# Fitting a two-helix binder to a nicotinate-nucleotide adenylyltransferase

How can a small protein grip a surface that mixes greasy side chains, exposed backbone and charges of both signs? Any polar group it covers gives up water and needs a new partner. That is the problem on this probable nicotinate-nucleotide adenylyltransferase from Candidatus Cloacimonadota, and the binder is a 70-residue protein with two helices joined by a loop. All structures and binding outcomes here are computed, and none comes from an assay.

Target sequence: MKTVELLRGSFAILGGSFDPVHNGHIYLAREVLSRTPVSKVLMVPAYRHNFKKKDIFLDYDLRLELLKKAIQNCNLLKFVSQPAEEFSTPIEVWDSERGESGYTSDLIRKLKGELPDQNFAFIIGADNLEKLHLWHDYQWLKENVIFIVLPRPNAIIPCNILSEITHHFLDIPMCEISSTQIRSRIARGQSITGMVDPTIEEEIIRSFNE

Starting binder: MTKREKLKELVRKFEALEFRLSLALMKRGDEKYPPDTPEGKRARKRIHREVIEAFREAAKKAIRRFEESQ

Folding the sequences together gives this model.
Amino acid sequence: MKTVELLRGSFAILGGSFDPVHNGHIYLAREVLSRTPVSKVLMVPAYRHNFKKKDIFLDYDLRLELLKKAIQNCNLLKFVSQPAEEFSTPIEVWDSERGESGYTSDLIRKLKGELPDQNFAFIIGADNLEKLHLWHDYQWLKENVIFIVLPRPNAIIPCNILSEITHHFLDIPMCEISSTQIRSRIARGQSITGMVDPTIEEEIIRSFNE
Amino acid sequence: MTKREKLKELVRKFEALEFRLSLALMKRGDEKYPPDTPEGKRARKRIHREVIEAFREAAKKAIRRFEESQ
């Protein structure tokens, strides 16, 4: 049986700081939905950075709000004439990390406890595979989580780690939009048009200038 | 695949194309319009909005045509 078929009916978790959310995040969620049999993608913003100690520039509640606005406005399912209840939005924003450890193992355990009959997959950039074995409770993760691996520029693909985890490599075109690029453009007074959802573009700019 | 599943796949394909179009418009804008002047910023926003709105109208028509088909 192909590994991708193990994903059927799963909720795929897309974690990140979303600082800010951008069109690349939405693109990845849609490609997972288009190319795998997952039933939903959950965008789960980090409450804090446990491993990297990087600054998160936007407040958690603001990141959550911007995410919700971004997914609401980019969904062409709204053009389907059938009742909305039969065509649920396959991308959701979940407030699951508020006050939590930030460890992926803790997040997925929490979600499995809340929905014991629901399978979860975790979306990971290929650049994180090299150190995946250092993640909190890696033994539990490799035994309990299916990983959807996204391509990244210059990522070294560790065959030994790939052999230890259940994974599906999603061969999609790379996206060159990043939150760091967006923050840099805003600091230089440069346009970010096309990088973020247009309905939140000005709010994002204001948030970094205040 | 059921007609419902095919419709969802069609919608997702249009959403992927919209992203590619938006990215192409961003890159073309960087080539044609200064990114840091008010005039350049306005031109980028207008062109991006106009093209994406036209794309969405075409996508809407294709989605409705599929729904009406056998």
């Amino acid at each position: 049986m192909k590994t991708v078929e193990l994903l059927r009916g799963s909720f795929a978790i897309l974690g990140g700081s979303f600082d800010p959310v951008h069109n690349g995040h939405i693109y990845l969620a849609r490609e997972v939905l288009s190319r795998t049999p997952v039933s939903k993608v959950l965008m789960v913003p980090a409450y804090r950075h446990n491993f990297k100690k990087k600054d998160i520039f936007l407040d958690y509640d603001l990141r959550l709000e911007l995410l919700k606005k971004a997914i609401q406005n980019c969904n062409l399912l709204k053009f389907v004439s059938q009742p909305a209840e039969e065509f649920s939005t396959p991308i959701e924003v979940w407030d699951s990390e508020r006050g939590e450890s930030g460890y992926t193992s803790d997040l997925i355990r929490k979600l499995k406890g809340e929905l014991p009959d629901q399978n979860f997959a975790f979306i990971i950039g290929a650049d994180n595979l090299e150190k995946l074995h250092l993640w909190h409770d890696y033994q539990w993760l490799k035994e309990n989580v299916i990983f959807i691996v996204l391509p990244r520029p210059n990522a070294i693909i560790p065959c030994n780690i790939l052999s230890e985890i259940t994974h599906h490599f999603l061969d999609i075109p790379m996206c060159e939009i990043s939150s760091t690029q967006i923050r840099s453009r805003i600091a230089r007074g440069q346009s970010i048009t096309g990088m973020v959802d247009p309905t939140i573009e000005e709010e994002i700019i204001r948030s970094f200038n205040e | 695949m059921t007609k419902r599943e095919k419709l969802k796949e069609l919608v997702r394909k249009f959403e992927a194309l919209e992203f590619r179009l938006s990215l192409a418009l961003m890159k073309r804008g960087d080539e044609k319009y200064p990114p840091d002047t008010p005039e350049g910023k306005r031109a980028r926003k207008r062109i991006h909005r106009e093209v994406i709105e036209a794309f969405r109208e075409a996508a809407k028509k294709a989605i409705r045509r599929f729904e009406e088909s056998q």

Each trial makes replacements in the binder and is compared with the reference, the best design so far.

## Trial 1: Ser22Leu

What happens when a small polar residue in the first helix becomes leucine?

Prediction: binding is weaker. Ser22 hydrogen-bonds to the backbone of target Gly194, whereas leucine has no hydroxyl and rests against target Asn23. Despite new salt bridges elsewhere, this tight, polar spot seems to suit the smaller residue. Serine stays.

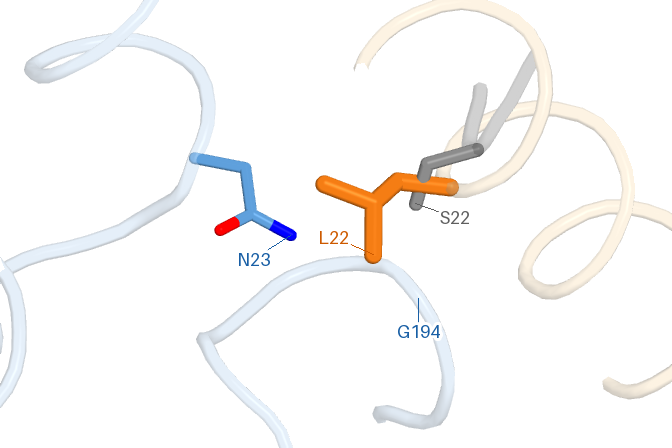
Ser22Leu beside target Asn23 and Gly194, with the old side chain gray, the new one orange and target residues blue. The close-ups each come from a single predicted structure, whose polar contacts are dashed; the discussion ignores those that don't recur across predictions.

## Trial 2: Met26Gln/Lys41Glu

How does the binder fare with an amide in the first helix and a reversed charge in the second?

Prediction: the pair diminishes binding. Gln26 keeps methionine's contacts with target Gly194 and Met195. Glu41 trades lysine's hydrogen bond to the target's Gly189 backbone for bonds to Ser191 and Thr193, but sits near the target's acidic Glu201. Repulsion or the more polar residue at 26 could be responsible, and neither replacement is kept.

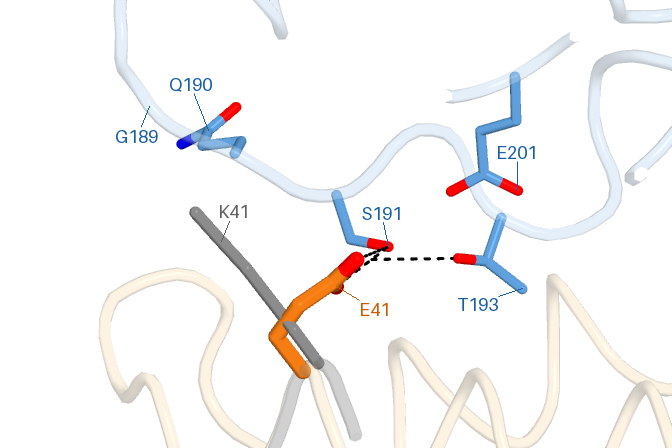
Lys41Glu with target Gly189, Gln190, Ser191, Thr193 and Glu201.

## Trial 3: Glu18Asp/Met26Glu

What if the first helix has one acid shortened and another added?

Prediction: binding is reduced, so the reference stands. Position 18 only grazes the target in either form. Glu26 still lies against target Gly194 and Met195 and adds a salt bridge to Arg185. Stripping water from a carboxylate may cost more than that bridge repays, though Asp18 could also contribute.

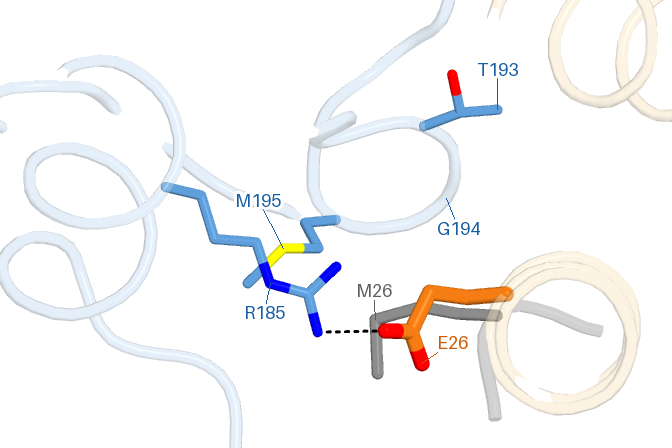
Met26Glu with target Arg185, Thr193, Gly194 and Met195.

## Trial 4: Asp30Tyr

Does it matter whether this first-helix position holds an acid or an aromatic ring?

Prediction: binding is essentially unchanged. Asp30 forms a salt bridge with target Arg185, while tyrosine finds no lasting partner. The bridge appears dispensable, or is offset by shifts such as a new one between binder Glu18 and target Arg30. Aspartate remains.

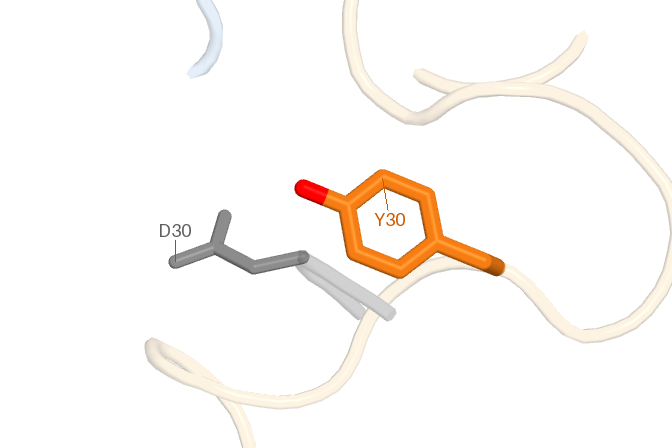
Asp30Tyr, with the old binder laid onto the new pose and no target residue close enough to draw.

## Trial 5: Arg64Tyr

What does a ring do in place of arginine late in the second helix?

Prediction: binding stays about level. Arginine's hydrogen bond to the backbone of target Phe79 gives way to tyrosine resting against that residue. Neither interaction seems to have the edge, and Arg64 is retained.

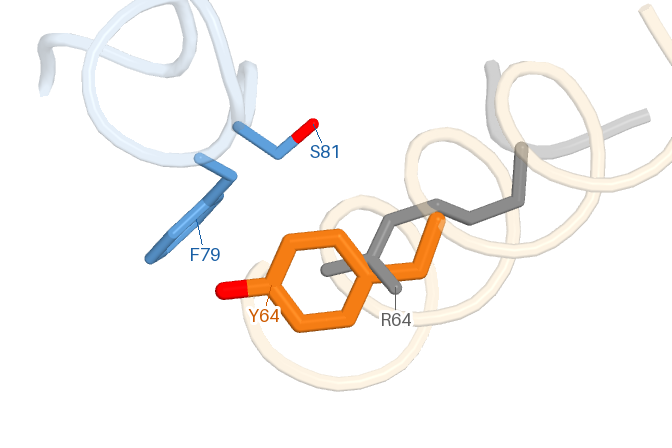
Arg64Tyr with target Phe79 and Ser81.

## Trial 6: Asp36Ser

What follows from removing a negative charge from the binder's loop?

Prediction: binding hardly moves. Both side chains merely brush target Gly189 and Gln190, with serine also skimming Arg188. Such glancing contact probably gives either little influence. The reference is unchanged.

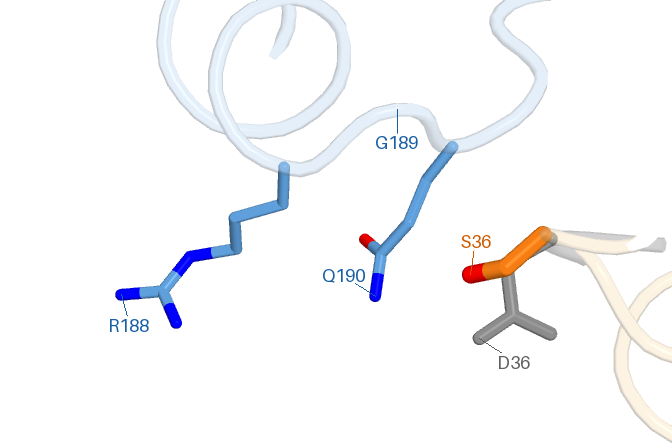
Asp36Ser with target Arg188, Gly189 and Gln190.

## Trial 7: Glu15Val/Ala16Leu

How does the target receive a greasier middle of the first helix?

Prediction: binding weakens, and both replacements are dropped. Val15 still touches target Arg30 and Leu76, but loses glutamate's salt bridge to the former and backbone hydrogen bond to the latter. Leu16 newly reaches target Tyr27. The added nonpolar contact apparently cannot cover the polar losses, although the two effects are not separated.

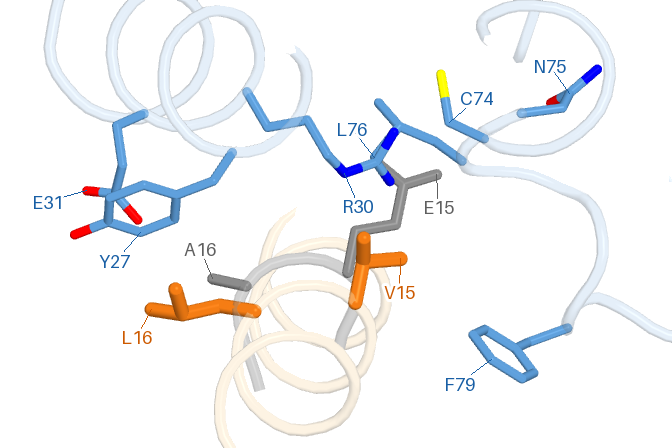
Glu15Val/Ala16Leu with target residues including Tyr27, Arg30, Glu31 and Leu76.

## Trial 8: Asp36Gly/Glu53Lys

What comes of glycine in the loop together with a charge reversal in the second helix?

Prediction: binding is stronger, and both replacements enter the reference. The contacts do not explain why: Gly36 only skims target Gly189 and Gln190, as aspartate did, and position 53 has no persistent partner before or after. Loop flexibility or a more positive overall charge might help, but neither replacement can take the credit alone.

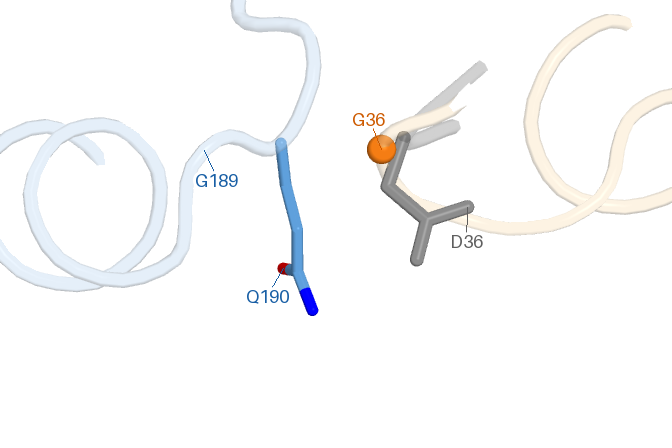
Asp36Gly with target Gly189 and Gln190.

## Trial 9: Lys8Leu/His48Tyr

What about leucine early in the first helix and a larger ring in the second?

Prediction: together they boost binding and are carried forward. Leu8 stays against target Phe87 but gives up lysine's hydrogen bond to the Glu86 backbone. Tyr48 keeps histidine's contacts with target Thr193 and Gly194 and extends to Pro198. Aromatic rings often sit well on proline, a plausible benefit, though this trial cannot divide the gain.

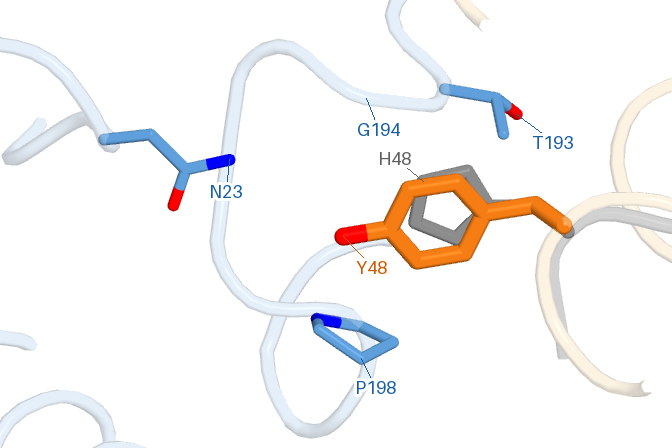
His48Tyr with target Asn23, Thr193, Gly194 and Pro198.

## Trial 10: Glu15Arg/Phe19Met

What if the first helix reverses a charge and swaps a ring for a flexible chain?

Prediction: binding is much weaker. Arg15 puts positive charge beside target Arg30, replacing a salt bridge with likely repulsion, and loses hold of target Leu76. Met19 still touches target Asn23 and Tyr27, but lacks phenylalanine's flat face. As with valine at 15, a design without the acid suffers, although the second replacement may share the blame. Neither is adopted.

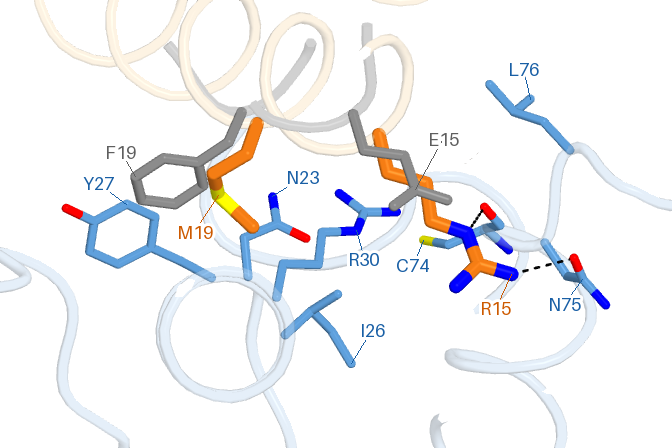
Glu15Arg/Phe19Met with target residues including Asn23, Tyr27, Arg30 and Leu76.

## Trial 11: Leu8Trp/Lys60Val

How do a bulkier residue in the first helix and a shorter one in the second combine?

Prediction: binding is diminished, so both are discarded. Trp8 meets target Leu77 and Pro90 instead of Phe87. Val60 touches target Phe79 as lysine did, but binder Arg56 loses its contacts with Phe79 and the Asn73 backbone. Tryptophan's bulk may shift the fit, or valine, a poor helix former, may unsettle its surroundings.

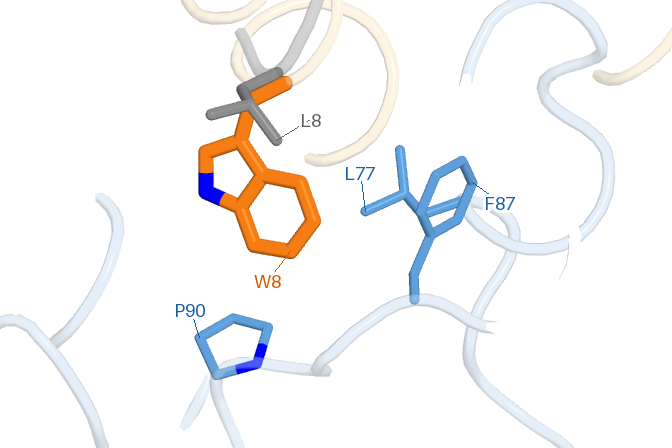
Leu8Trp with target Leu77, Phe87 and Pro90.

## Trial 12: Ile63Leu

Can the target tell two isomers apart in the second helix?

Prediction: binding is weaker with leucine. Ile63 nestles against target Phe79 and Val80, whereas Leu63 leaves both and only grazes Leu76. With size and greasiness matched, the position of the branch is the likely cause. Isoleucine stays.

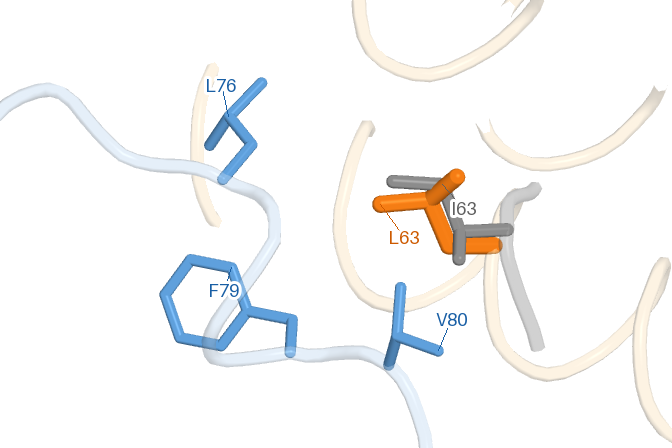
Ile63Leu with target Leu76, Phe79 and Val80.

## Trial 13: Phe19Arg/Asp30Phe

What happens when the first helix loses a ring at one position and gains one at another?

Prediction: binding falls sharply, and the reference holds. Arg19 keeps contact with target Tyr27 and forms a salt bridge with Glu31, but leaves Asn23. Phe30 gives up the bridge to target Arg185 and scarcely reaches Ser191 and Thr193. Since tyrosine at 30 was tolerated, suspicion falls mainly on losing Phe19.

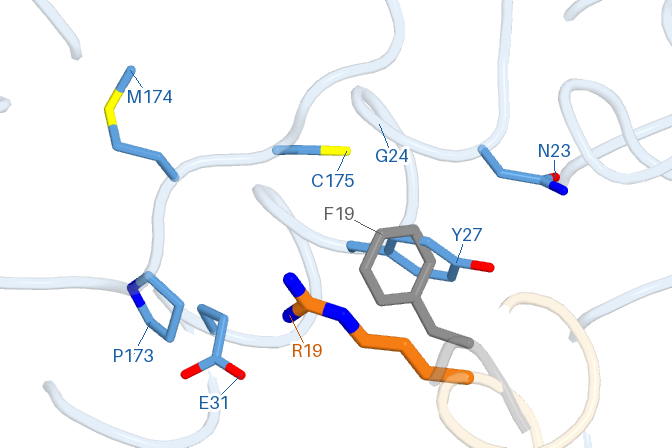
Phe19Arg with target residues including Asn23, Gly24, Tyr27 and Glu31.

## Trial 14: Lys45Arg

Does the choice of positive side chain matter at this second-helix position?

Prediction: binding is improved, and Arg45 joins the reference. It preserves lysine's salt bridge with target Glu202 and also lies against Glu201. The broad guanidinium group probably suits this acidic patch better than a compact amine. Nearby, binder Ser22, Lys41 and Arg44 gain contacts too.

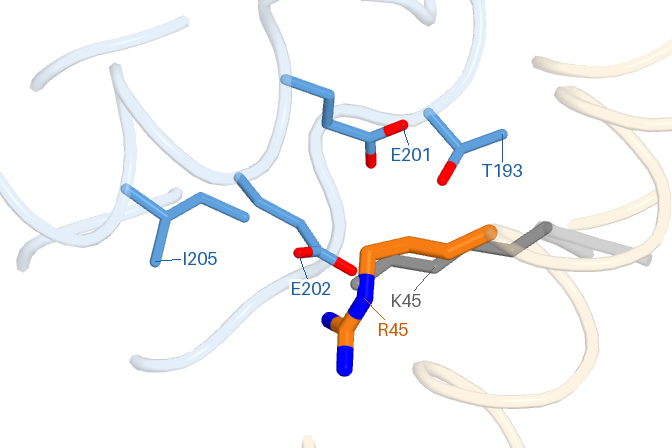
Lys45Arg with target Thr193, Glu201, Glu202 and Ile205.

## Trial 15: Arg12Ala/Arg44Lys

What is the effect of replacing an arginine in each helix?

Prediction: binding is greatly reduced. Ala12 loses the hydrogen bond to the target's Leu33 backbone and most contact with Ser34. Lys44 avoids arginine's closeness to the like-charged target Arg185, but lets go of Ser191 while keeping Thr193. Binder Tyr48 also loses a hydrogen bond to target Asn23. Lost reach seems to outweigh any relief from repulsion, though either replacement could dominate. Both arginines stay.

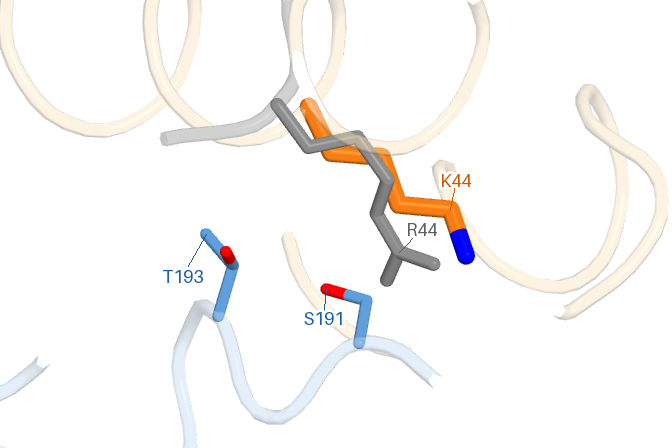
Arg44Lys with target Ser191 and Thr193.

## Trial 16: Arg64Phe

How does a purely nonpolar ring behave late in the second helix?

Prediction: binding is about the same. Arg64 now only brushes target Phe79, and phenylalanine makes no stable contact. Together with the tyrosine result, this suggests a position that contributes little. Arginine remains.

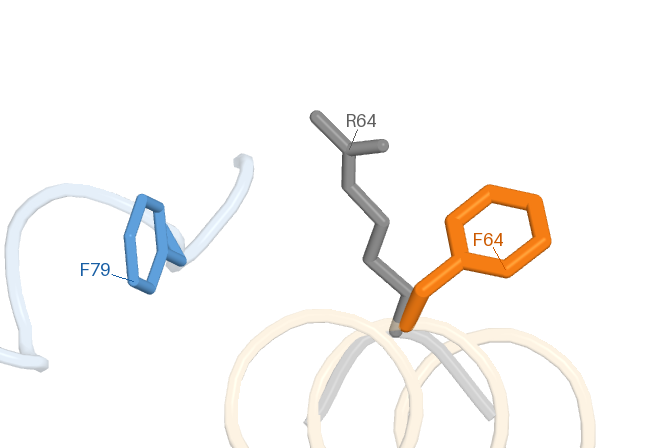
Arg64Phe with target Phe79.

## Trial 17: Tyr48His

What does restoring histidine alone do?

Prediction: it diminishes binding. In the current reference, Tyr48 hydrogen-bonds to target Asn23 and the Val196 backbone. Histidine still touches target Thr193, Gly194 and Pro198 but makes neither bond. This isolates a benefit of tyrosine, probably from its far-reaching hydroxyl rather than the proline contact. Tyr48 is kept.

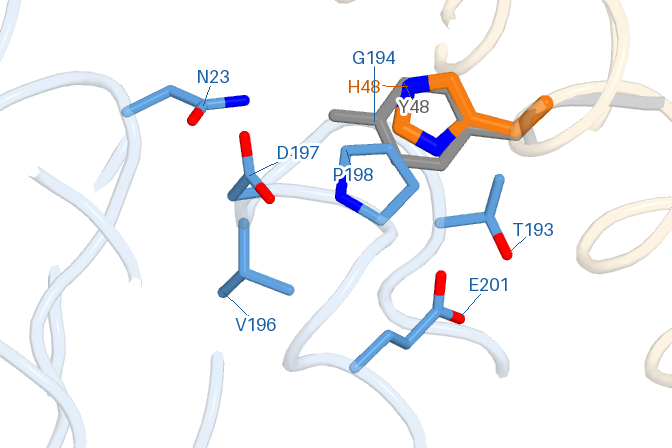
Tyr48His with target residues including Asn23, Thr193, Val196 and Pro198.

## Trial 18: Leu8Lys

What does restoring lysine alone do?

Prediction: binding shows no clear change. Leu8 now rests on target Leu77, while lysine lies against Phe87; either can apparently offer a suitable hydrocarbon stretch. The gain in trial 9 therefore probably comes from Tyr48. Leucine stays in the reference.

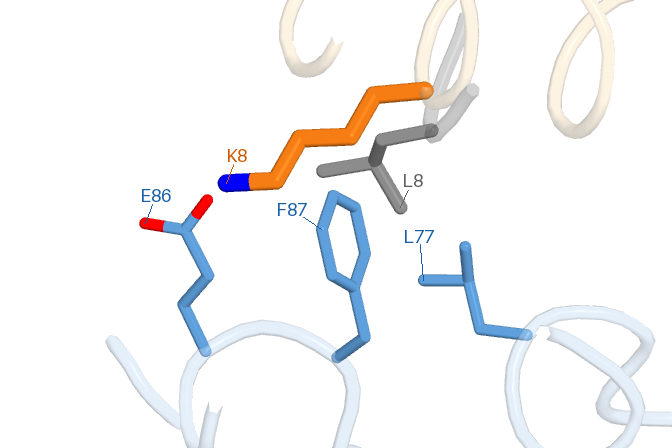
Leu8Lys with target Leu77, Glu86 and Phe87.

## The resulting design

The best design is the one from trial 14, carrying Lys8Leu/Asp36Gly/Lys45Arg/His48Tyr/Glu53Lys. Its predicted binding is far stronger than the starting binder's, and its interface is modelled with confidence.

Final binder: MTKREKLLELVRKFEALEFRLSLALMKRGDEKYPPGTPEGKRARRRIYREVIKAFREAAKKAIRRFEESQ

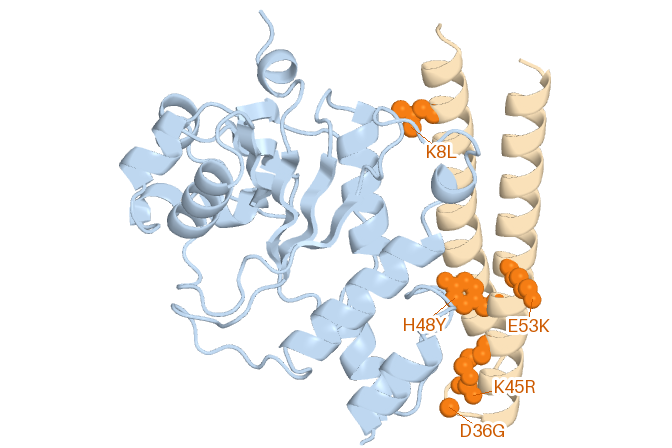
The final complex, with the target pale blue, the binder pale orange and side chains that differ from the start as orange spheres.

## What this target wants

The clearest preferences come from single replacements. The predictions favor tyrosine at binder position 48, bonding to target Asn23 and Val196; arginine at 45, against target Glu201 and Glu202; isoleucine at 63, fitted to target Phe79 and Val80; and a small serine at 22, beside target Gly194.

Less directly, paired replacements support an acid at binder position 15 facing target Arg30, phenylalanine at 19 against target Tyr27, and methionine at 26 over target Gly194 and Met195. They also favor keeping the binder's Lys41, Arg12 and Arg44, and taking Gly36 with Lys53. Binder positions 30 and 64 look tolerant, and 8 accepts leucine or lysine.

The predictions argue against placing like charge beside target Arg30 or Glu201, adding bulk at binder position 22, and giving up a well-fitted nonpolar side chain for a new salt bridge.